User: How does a nanobody grip a site where hydrophobic side chains sit among acidic residues and exposed backbone? My target is the ferric uptake regulation protein from Gammaproteobacteria.

Target sequence: MDAKLSFRQQVIDKLTDHNITATKQRVEIGLCLFDCDQHVTADQLQERVNKSGGEASKATIYNTLGLFAKKGLLREVVIDPTKLVYDTNTSTHHHIYNLDSGELQDITAGEVGLNKLPELGENLEVEDVDIIIRVRNKD

Starting nanobody: QVQLQESGGGLVQAGGSLRLSCAASGSSFPIKFAGWYRQAPGKQRELVAVIMPRGTNDADSVKGRFTISRDNAKNTVYLQMDSLRPEDTAVYYCNAALSVLSDDDYWGQGTQVTVSS

Backbone model:
């Protein structure tokens, strides 16, 4: 069907524009990843690939997500040392993390910021600032 | 079974408008991909417009006159046809897929559009 071919080509172009060889597995993972704006863990993406009629090992998913992040297709969002979320929005922005639901939301531009950064050594410069607001549902 | 039902066809004067609908039933999954095709008597079926998770694309012959859209709540795809011409006369078919990676897709039975001078 022509609609699927067009979307597959969009994903292929996205991969090649970021210097990623568009192998069949990478394209299929990309189709499940770039069909909407999302935040995913490797386990969540594997589940989506399986539900979408595909098949990928956990190792393939993990290696592909790492490659996509390295090449700038995804932004890594580190919640804590043991939890990594991949964000299809690669612009610099901040997040709300719900501790009860595990959901991550983008913060609308301008809703949060830092008034002040500490003084840095002469040999240091700011590379990035990530603000994560951790919330719970009210009981 | 997934079934697609087209509606909204009919007879219209040149310069007029019609809105075609393609509703999916028999599935809990929303339409992810859809296309409208048309076939005039004695001609091959041709693509009119497609809708994807990211964006749409229209055939050159209808660009600027036809708009494909969808309503996920109703699991329905639309074709808004404006500035209709006699050469737009055809049977219009909906084609849809509900999955990103599987090869399964579905076709409606078609709806007639007739544009008179």
């Amino acid at each position: 069907m022509d609609a699927k071919l067009s979307f597959r080509q969009q994903v292929i172009d996205k991969l090649t524009d970021h210097n990623i060889t568009a192998t069949k597995q990478r394209v299929e993972i990309g189709l499940c990843l770039f069909d909407c704006d999302q935040h995913v863990t490797a386990d969540q993406l594997q589940e989506r690939v399986n539900k979408s009629g595909g098949e990928a090992s956990k190792a393939t998913i993990y290696n592909t997500l790492g490659l996509f992040a390295k090449k700038g297709l995804l932004r890594e969002v580190v919640i804590d040392p043991t939890k990594l979320v991949y964000d299809t929005n690669t612009s610099t922005h901040h997040h709300i993390y719900n501790l009860d639901s595990g959901e991550l939301q983008d913060i609308t531009a301008g809703e949060v910021g830092l008034n002040k950064l500490p003084e840095l050594g002469e040999n240091l410069e700011v590379e990035d600032v990530d603000i994560i607001i951790r919330v719970r549902n009210k009981d | 079974q997934v079934q697609l039902q087209e509606s909204g066809g009919g007879l219209v004067q040149a310069g007029g408008s019609l809105r075609l609908s393609c509703a999916a039933s028999g599935s809990s999954f929303p339409i992810k991909f859809a296309g409208w095709y048309r076939q005039a008597p004695g001609k091959q079926r041709e693509l009119v417009a497609v809708i994807m998770p990211r964006g749409t694309n229209d055939a050159d012959s209808v660009k600027g006159r036809f708009t494909i859209s969808r309503d996920n709540a109703k699991n329905t795809v639309y074709l808004q046809m404006d500035s209709l011409r006699p050469e737009d006369t055809a049977v219009y078919y909906c084609n849809a897929a509900l999955s990103v990676l599987s090869d399964d897709d579905y076709w409606g039975q078609g709806t007639q559009v007739t544009v008179s001078s």

Reply: It has to cover the greasy patches while leaving polar groups with partners or water. All structures and outcomes here are computed predictions, unconfirmed by experiment. Edited positions belong to the nanobody, numbered sequentially rather than by an antibody scheme. Each candidate is compared with the working design, initially your starting sequence.

User: Take N to F at position 95, L to Q at 101 and D to V at 105. Better or worse?

Reply: N95 rests on target M1, which D105 grazes, and L101 lies against target E28, L31, C32, S52 and G53. Predicted binding is far worse, with no reliable pose. Polar glutamine may suit that partly greasy patch poorly.

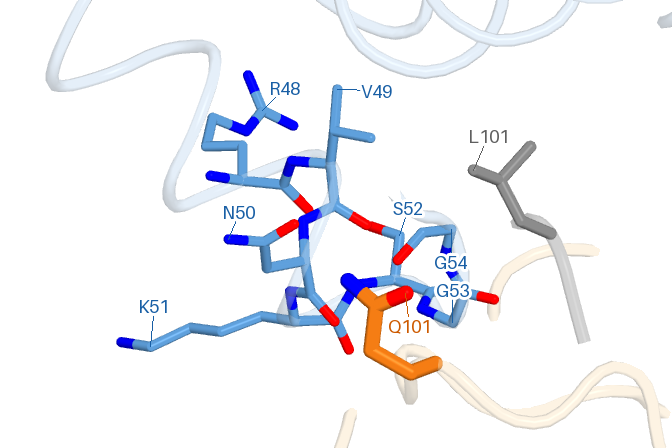
L to Q at 101, overlaid on the earlier pose near target V49, S52 and G53, with the old side chain gray, the new orange and target residues blue. Throughout, dashed lines are the polar contacts of just the one model drawn; the text counts only contacts that most of the models share.

User: Is the candidate with F to A at position 33, M to I at 52 and D to E at 105 worse?

Reply: F33 covers target M1, A3, K4 and F7; M52 meets target A3, S6 and F7; D105 grazes target M1. Yes, it is predicted to be far worse and cannot be placed confidently. Removing the ring could leave a cavity.

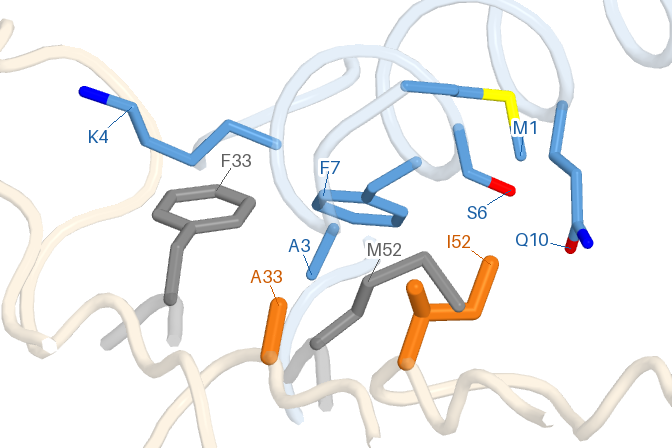
M to I at 52 and F to A at 33, near target A3 and F7.

User: Gain, loss or neutral: R to F at position 54, V to F at 100 and S to K at 102?

Reply: R54 forms a salt bridge with target D37 and contacts F7, Q10, F34 and C36. V100 touches target L31, and S102's backbone hydrogen-bonds to target K4 and S52. A predicted loss. The new rings find packing, F54 against target F34 through C36 and F100 against target K4 and L31, while K102 only brushes K4. That packing probably cannot repay the lost polar bonds.

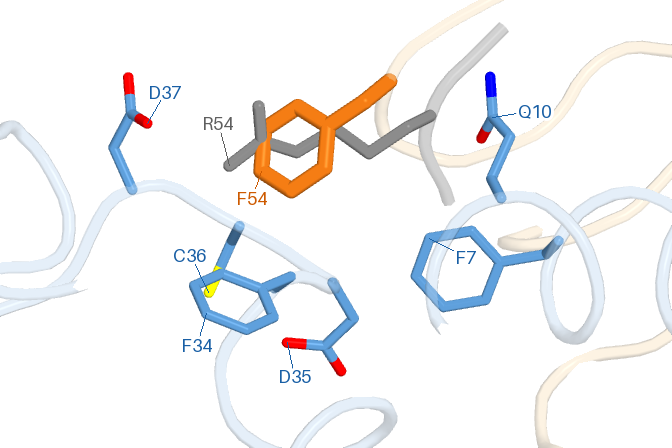
R to F at 54, near target F34 through D37.

User: Verdict on F to W at position 33, R to N at 54 and A to F at 96?

Reply: F33 covers the target's N-terminal patch, R54 pairs with target D37, and A96 grazes target M1. Strongly detrimental in the prediction, with no dependable pose. Crowding and the missing positive charge are plausible causes.

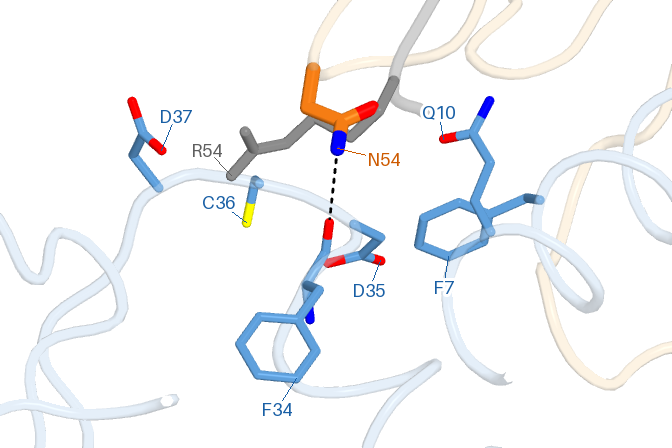
R to N at 54, near target F7 and D37.

User: For tighter binding, is S to T at position 99, L to P at 101 and S to N at 102 worth synthesizing?

Reply: All three original residues hydrogen-bond to the backbone of target S52. No, expected binding is far worse, and placement is uncertain. Proline lacks an amide hydrogen and may distort this loop.

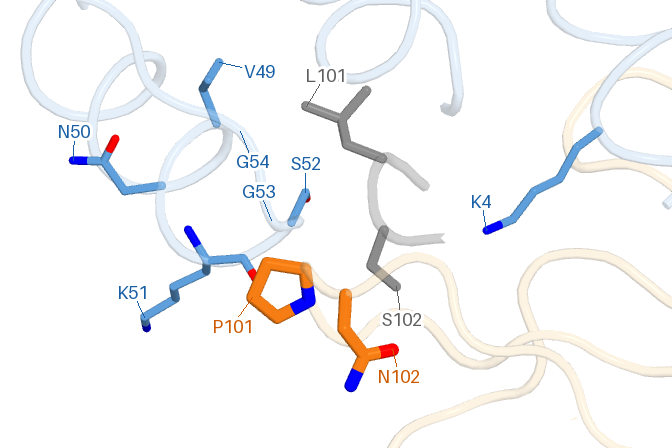
L to P at 101 and S to N at 102, overlaid on the earlier pose near target K4 and S52.

User: Rate F to A at position 33, S to N at 99 and D to E at 104: helps, hurts or neutral?

Reply: F33 spans target M1, A3, K4 and F7, S99 bonds to target K4 and S52, and D104 brushes that lysine. It hurts predicted binding badly, leaving no trustworthy pose. Lost aromatic packing is again a suspect.

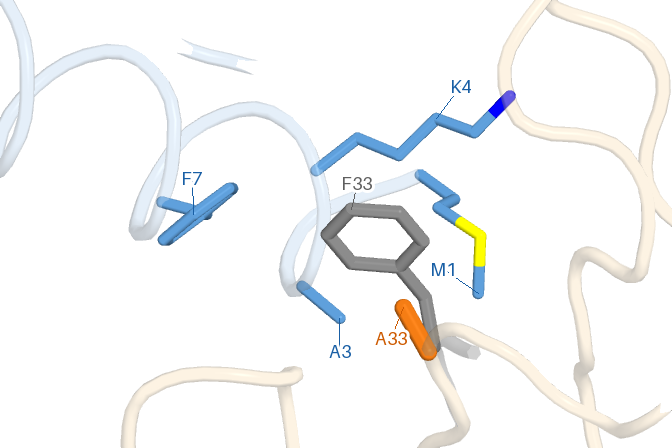
F to A at 33, overlaid on the earlier pose near target M1 and F7.

User: I'm considering ordering P to A at position 53, S to Q at 99 and L to P at 101. Better or worse?

Reply: P53 sits against target F7 and D35, while S99 and L101 hold target S52. Far worse; predicted binding drops and no clear pose emerges. Removing one proline and adding another may reshape both loops.

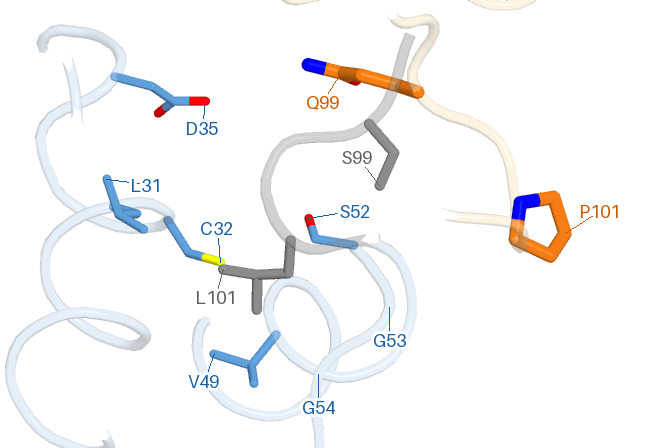
L to P at 101 and S to Q at 99, overlaid on the earlier pose near target C32 and S52.

User: Is M to N at position 52, V to L at 100 and L to I at 101 worse?

Reply: M52 touches target A3, S6 and F7, V100 touches target L31, and L101 spans the target's C32 and S52 patch. No, it is predicted to be better and becomes the working design. L100 adds target C32 and D35, I101 trades target L31 for V49 and G54, and N52 keeps target F7. Fuller aliphatic packing may outweigh losing the salt bridge from binder K32 to target D35.

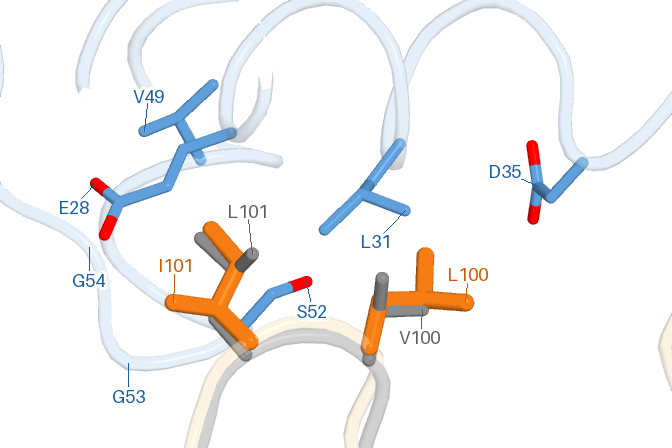
L to I at 101 and V to L at 100, near target L31, D35 and V49.

User: How would you label F to L at position 33, R to Y at 54 and S to D at 102?

Reply: F33 and R54 share target F7, R54 pairs with target D37, and S102 bonds to target K4 and S52. A large predicted loss, without a credible pose. A more negative binder may suit this acidic surface poorly.

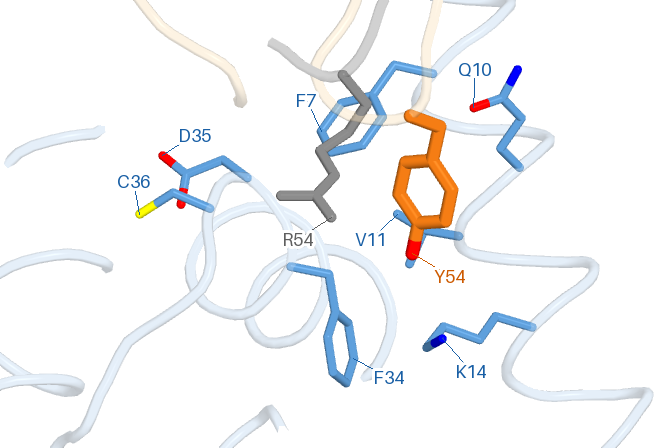
R to Y at 54, near target F7, F34 and D35.

User: Your verdict on P to G at position 53, A to Q at 97 and L to H at 100?

Reply: P53 meets target F7 and D35, A97 grazes target M1 and K4, and L100 covers target L31, C32 and D35. Highly detrimental as modelled, with placement unresolved. Glycine may loosen its loop, and histidine may pack poorly.

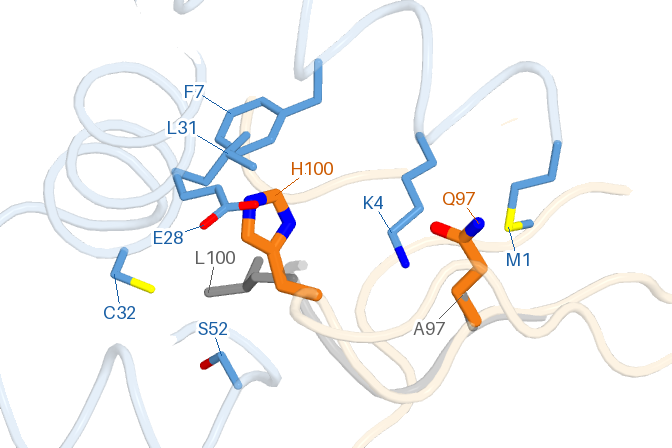
L to H at 100 and A to Q at 97, overlaid on the earlier pose near target K4 and L31.

User: Is G to S at position 55, S to N at 99 and D to E at 104 worth making?

Reply: G55 has no stable contact, S99's backbone bonds to target K4, and D104 brushes it. Yes, predicted binding improves, so these edits carry forward. S55 hydrogen-bonds to target Q10, N99 leans on target S52, and binder N52 gains a bond to target S6, all plausibly helping. The edits at 99 and 104 also appear in an earlier losing candidate, which casts more suspicion on its alanine at 33.

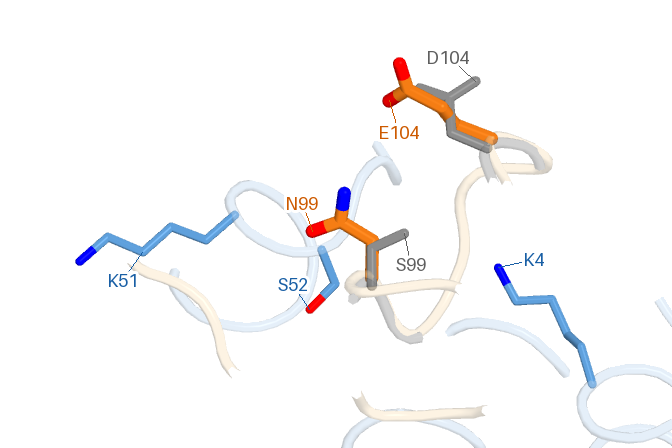
S to N at 99 and D to E at 104, near target K4 and S52.

User: Does A to P at position 34, S to E at 102 and D to L at 105 help or hurt?

Reply: A34 and D105 skim target M1, while S102 bonds to target K4 and S52. It hurts greatly in the prediction, and no pose is convincing. Proline might disrupt the strand supporting binder F33.

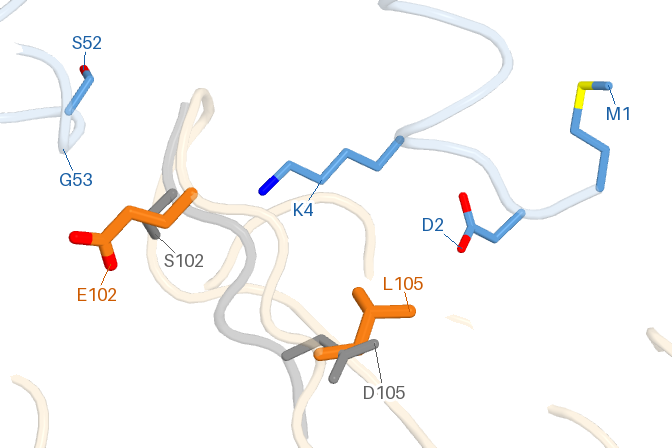
S to E at 102 and D to L at 105, near target M1, K4 and S52.

User: Would N to H at position 52, P to R at 53 and I to L at 101 be independent of edits in the other loops?

Reply: Not necessarily, since loops can shift together.

User: Then first, better or worse: F to V at position 33, N to P at 52 and L to F at 100?

Reply: F33 and N52 share target F7, N52 bonds to target S6, and L100 meets target C32 and D35. Predicted binding is far worse, with no settled pose. Valine probably covers less surface, and proline cannot supply asparagine's side-chain hydrogen bond.

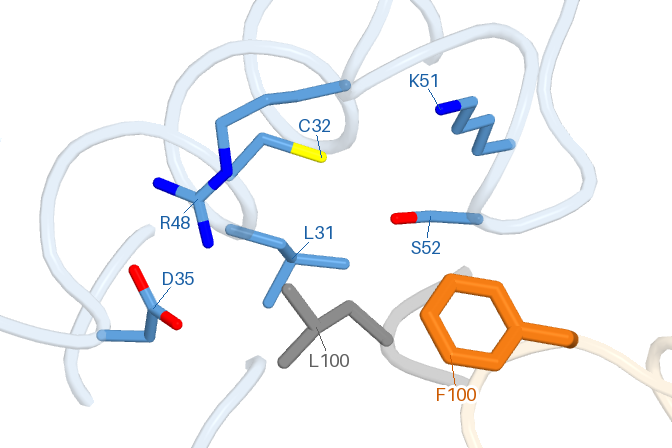
L to F at 100, overlaid on the earlier pose near target C32 and D35.

User: And is N to H at position 52, P to R at 53 and I to L at 101 worse?

Reply: N52 and P53 touch target F7, and I101's contacts include target V49 and G54. Yes, far worse by prediction. H52 bonds to target D35 and R53 pairs with target D37, but binder R54 loses target F7, F34 and C36, and L101 misses target V49 and G54. The new bonds may displace a better fit.

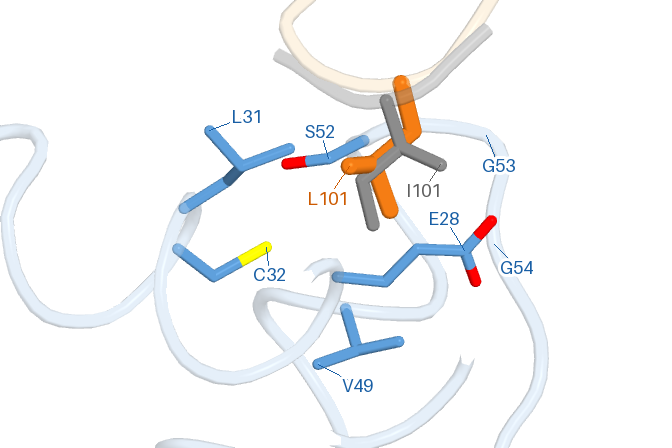
I to L at 101, near target L31, V49 and G54.

User: Gain, loss or neutral for N to L at position 52, L to F at 100 and I to L at 101?

Reply: N52 bonds to target S6, while L100 and I101 share target C32. A large computed loss, with contacts too uncertain to read. Leucine cannot make that bond, and phenylalanine may be too bulky.

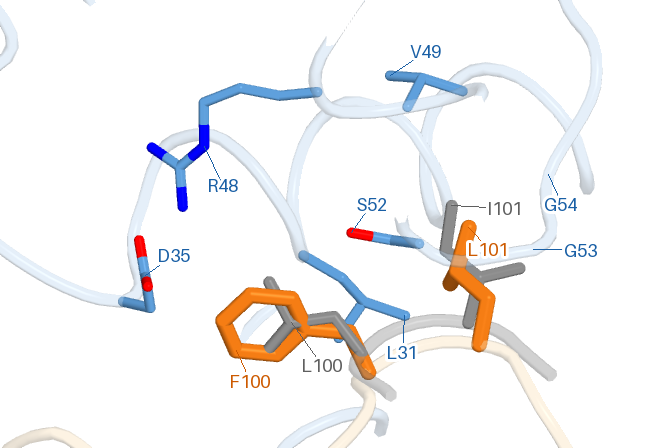
I to L at 101 and L to F at 100, near target L31 and V49.

User: Verdict on N to A at position 95, N to Y at 99 and I to Y at 101?

Reply: N95 touches target M1, N99 touches target S52, and I101 nestles by target C32 and V49. Very detrimental to predicted binding, with no reliable placement. Two tyrosines may overcrowd the patch.

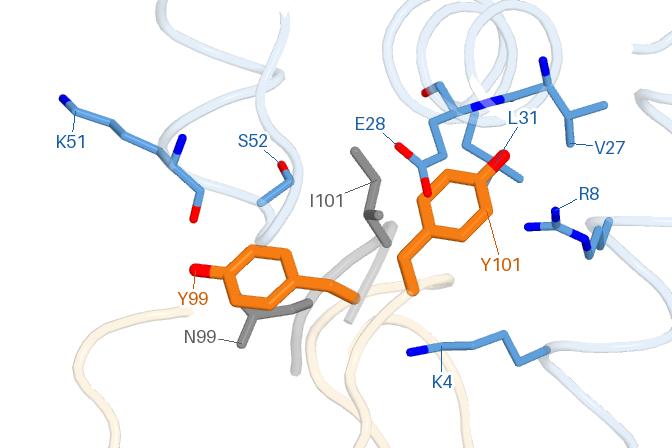
I to Y at 101 and N to Y at 99, overlaid on the earlier pose near target E28 and S52.

User: Is F to S at position 29, N to I at 57 and L to F at 98 worth synthesizing?

Reply: None of the three originals touches the target consistently. Likely yes: predicted binding improves, making this the working design. I57 just grazes target S6, while S29 and F98 make no lasting contact. Elsewhere, binder N52 gains a hydrogen bond to target Q10, and binder E104's backbone gains one to target K4. The edited residues' own contacts do not explain the gain.

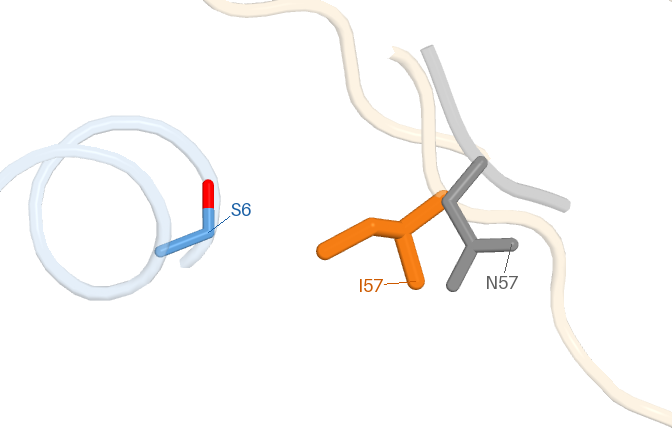
N to I at 57, near target S6.

User: How do you rate V to I at position 50, N to D at 95 and E to P at 104?

Reply: V50 rests on target D2 and A3, N95 on target M1, and E104's backbone bonds to target K4. It hurts modelled binding severely, leaving the pose undetermined. Aspartate may repel target D2, and proline may disturb the backbone bond.

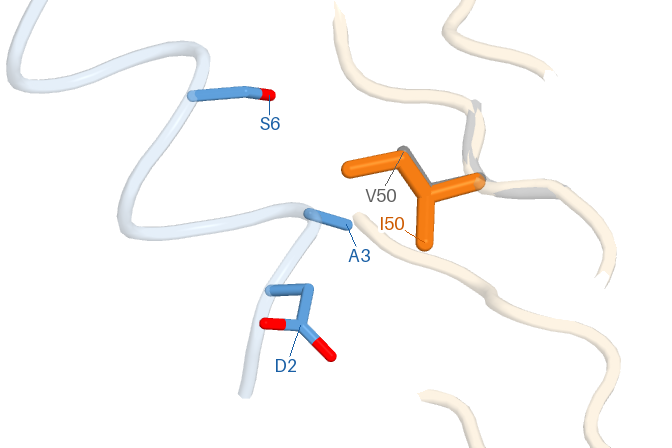
V to I at 50, overlaid on the earlier pose near target D2 and A3.

User: Which design comes out best, and what does this target want?

Reply: The best carries S29, N52, S55, I57, F98, N99, L100, I101 and E104. It is predicted to bind far better than the start, with a confidently modelled interface.

Its sequence: QVQLQESGGGLVQAGGSLRLSCAASGSSSPIKFAGWYRQAPGKQRELVAVINPRSTIDADSVKGRFTISRDNAKNTVYLQMDSLRPEDTAVYYCNAAFNLISDEDYWGQGTQVTVSS

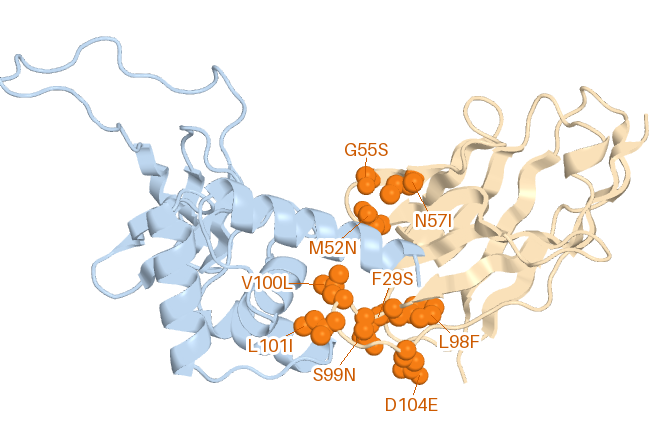
The final complex, with the target pale blue, the binder pale orange and side chains that differ from the start as orange spheres.

The predictions favor phenylalanine at 33 over target M1, A3, K4 and F7, with binder Y37, L47 and V50 around target D2 and binder N95 and A97 against target M1. They favor small polar side chains at 52 and 55 for target S6 and Q10, proline at 53, and arginine at 54 facing target D37. Aliphatic leucine at 100 and isoleucine at 101 fill the patch around target C32, while the backbone at 101, 102 and 104 holds target S52 and K4.

They disfavor candidates that replace F33 or R54, introduce prolines, or put aromatic rings at 99 through 101. Because the edits come in groups, each single-position preference remains an inference.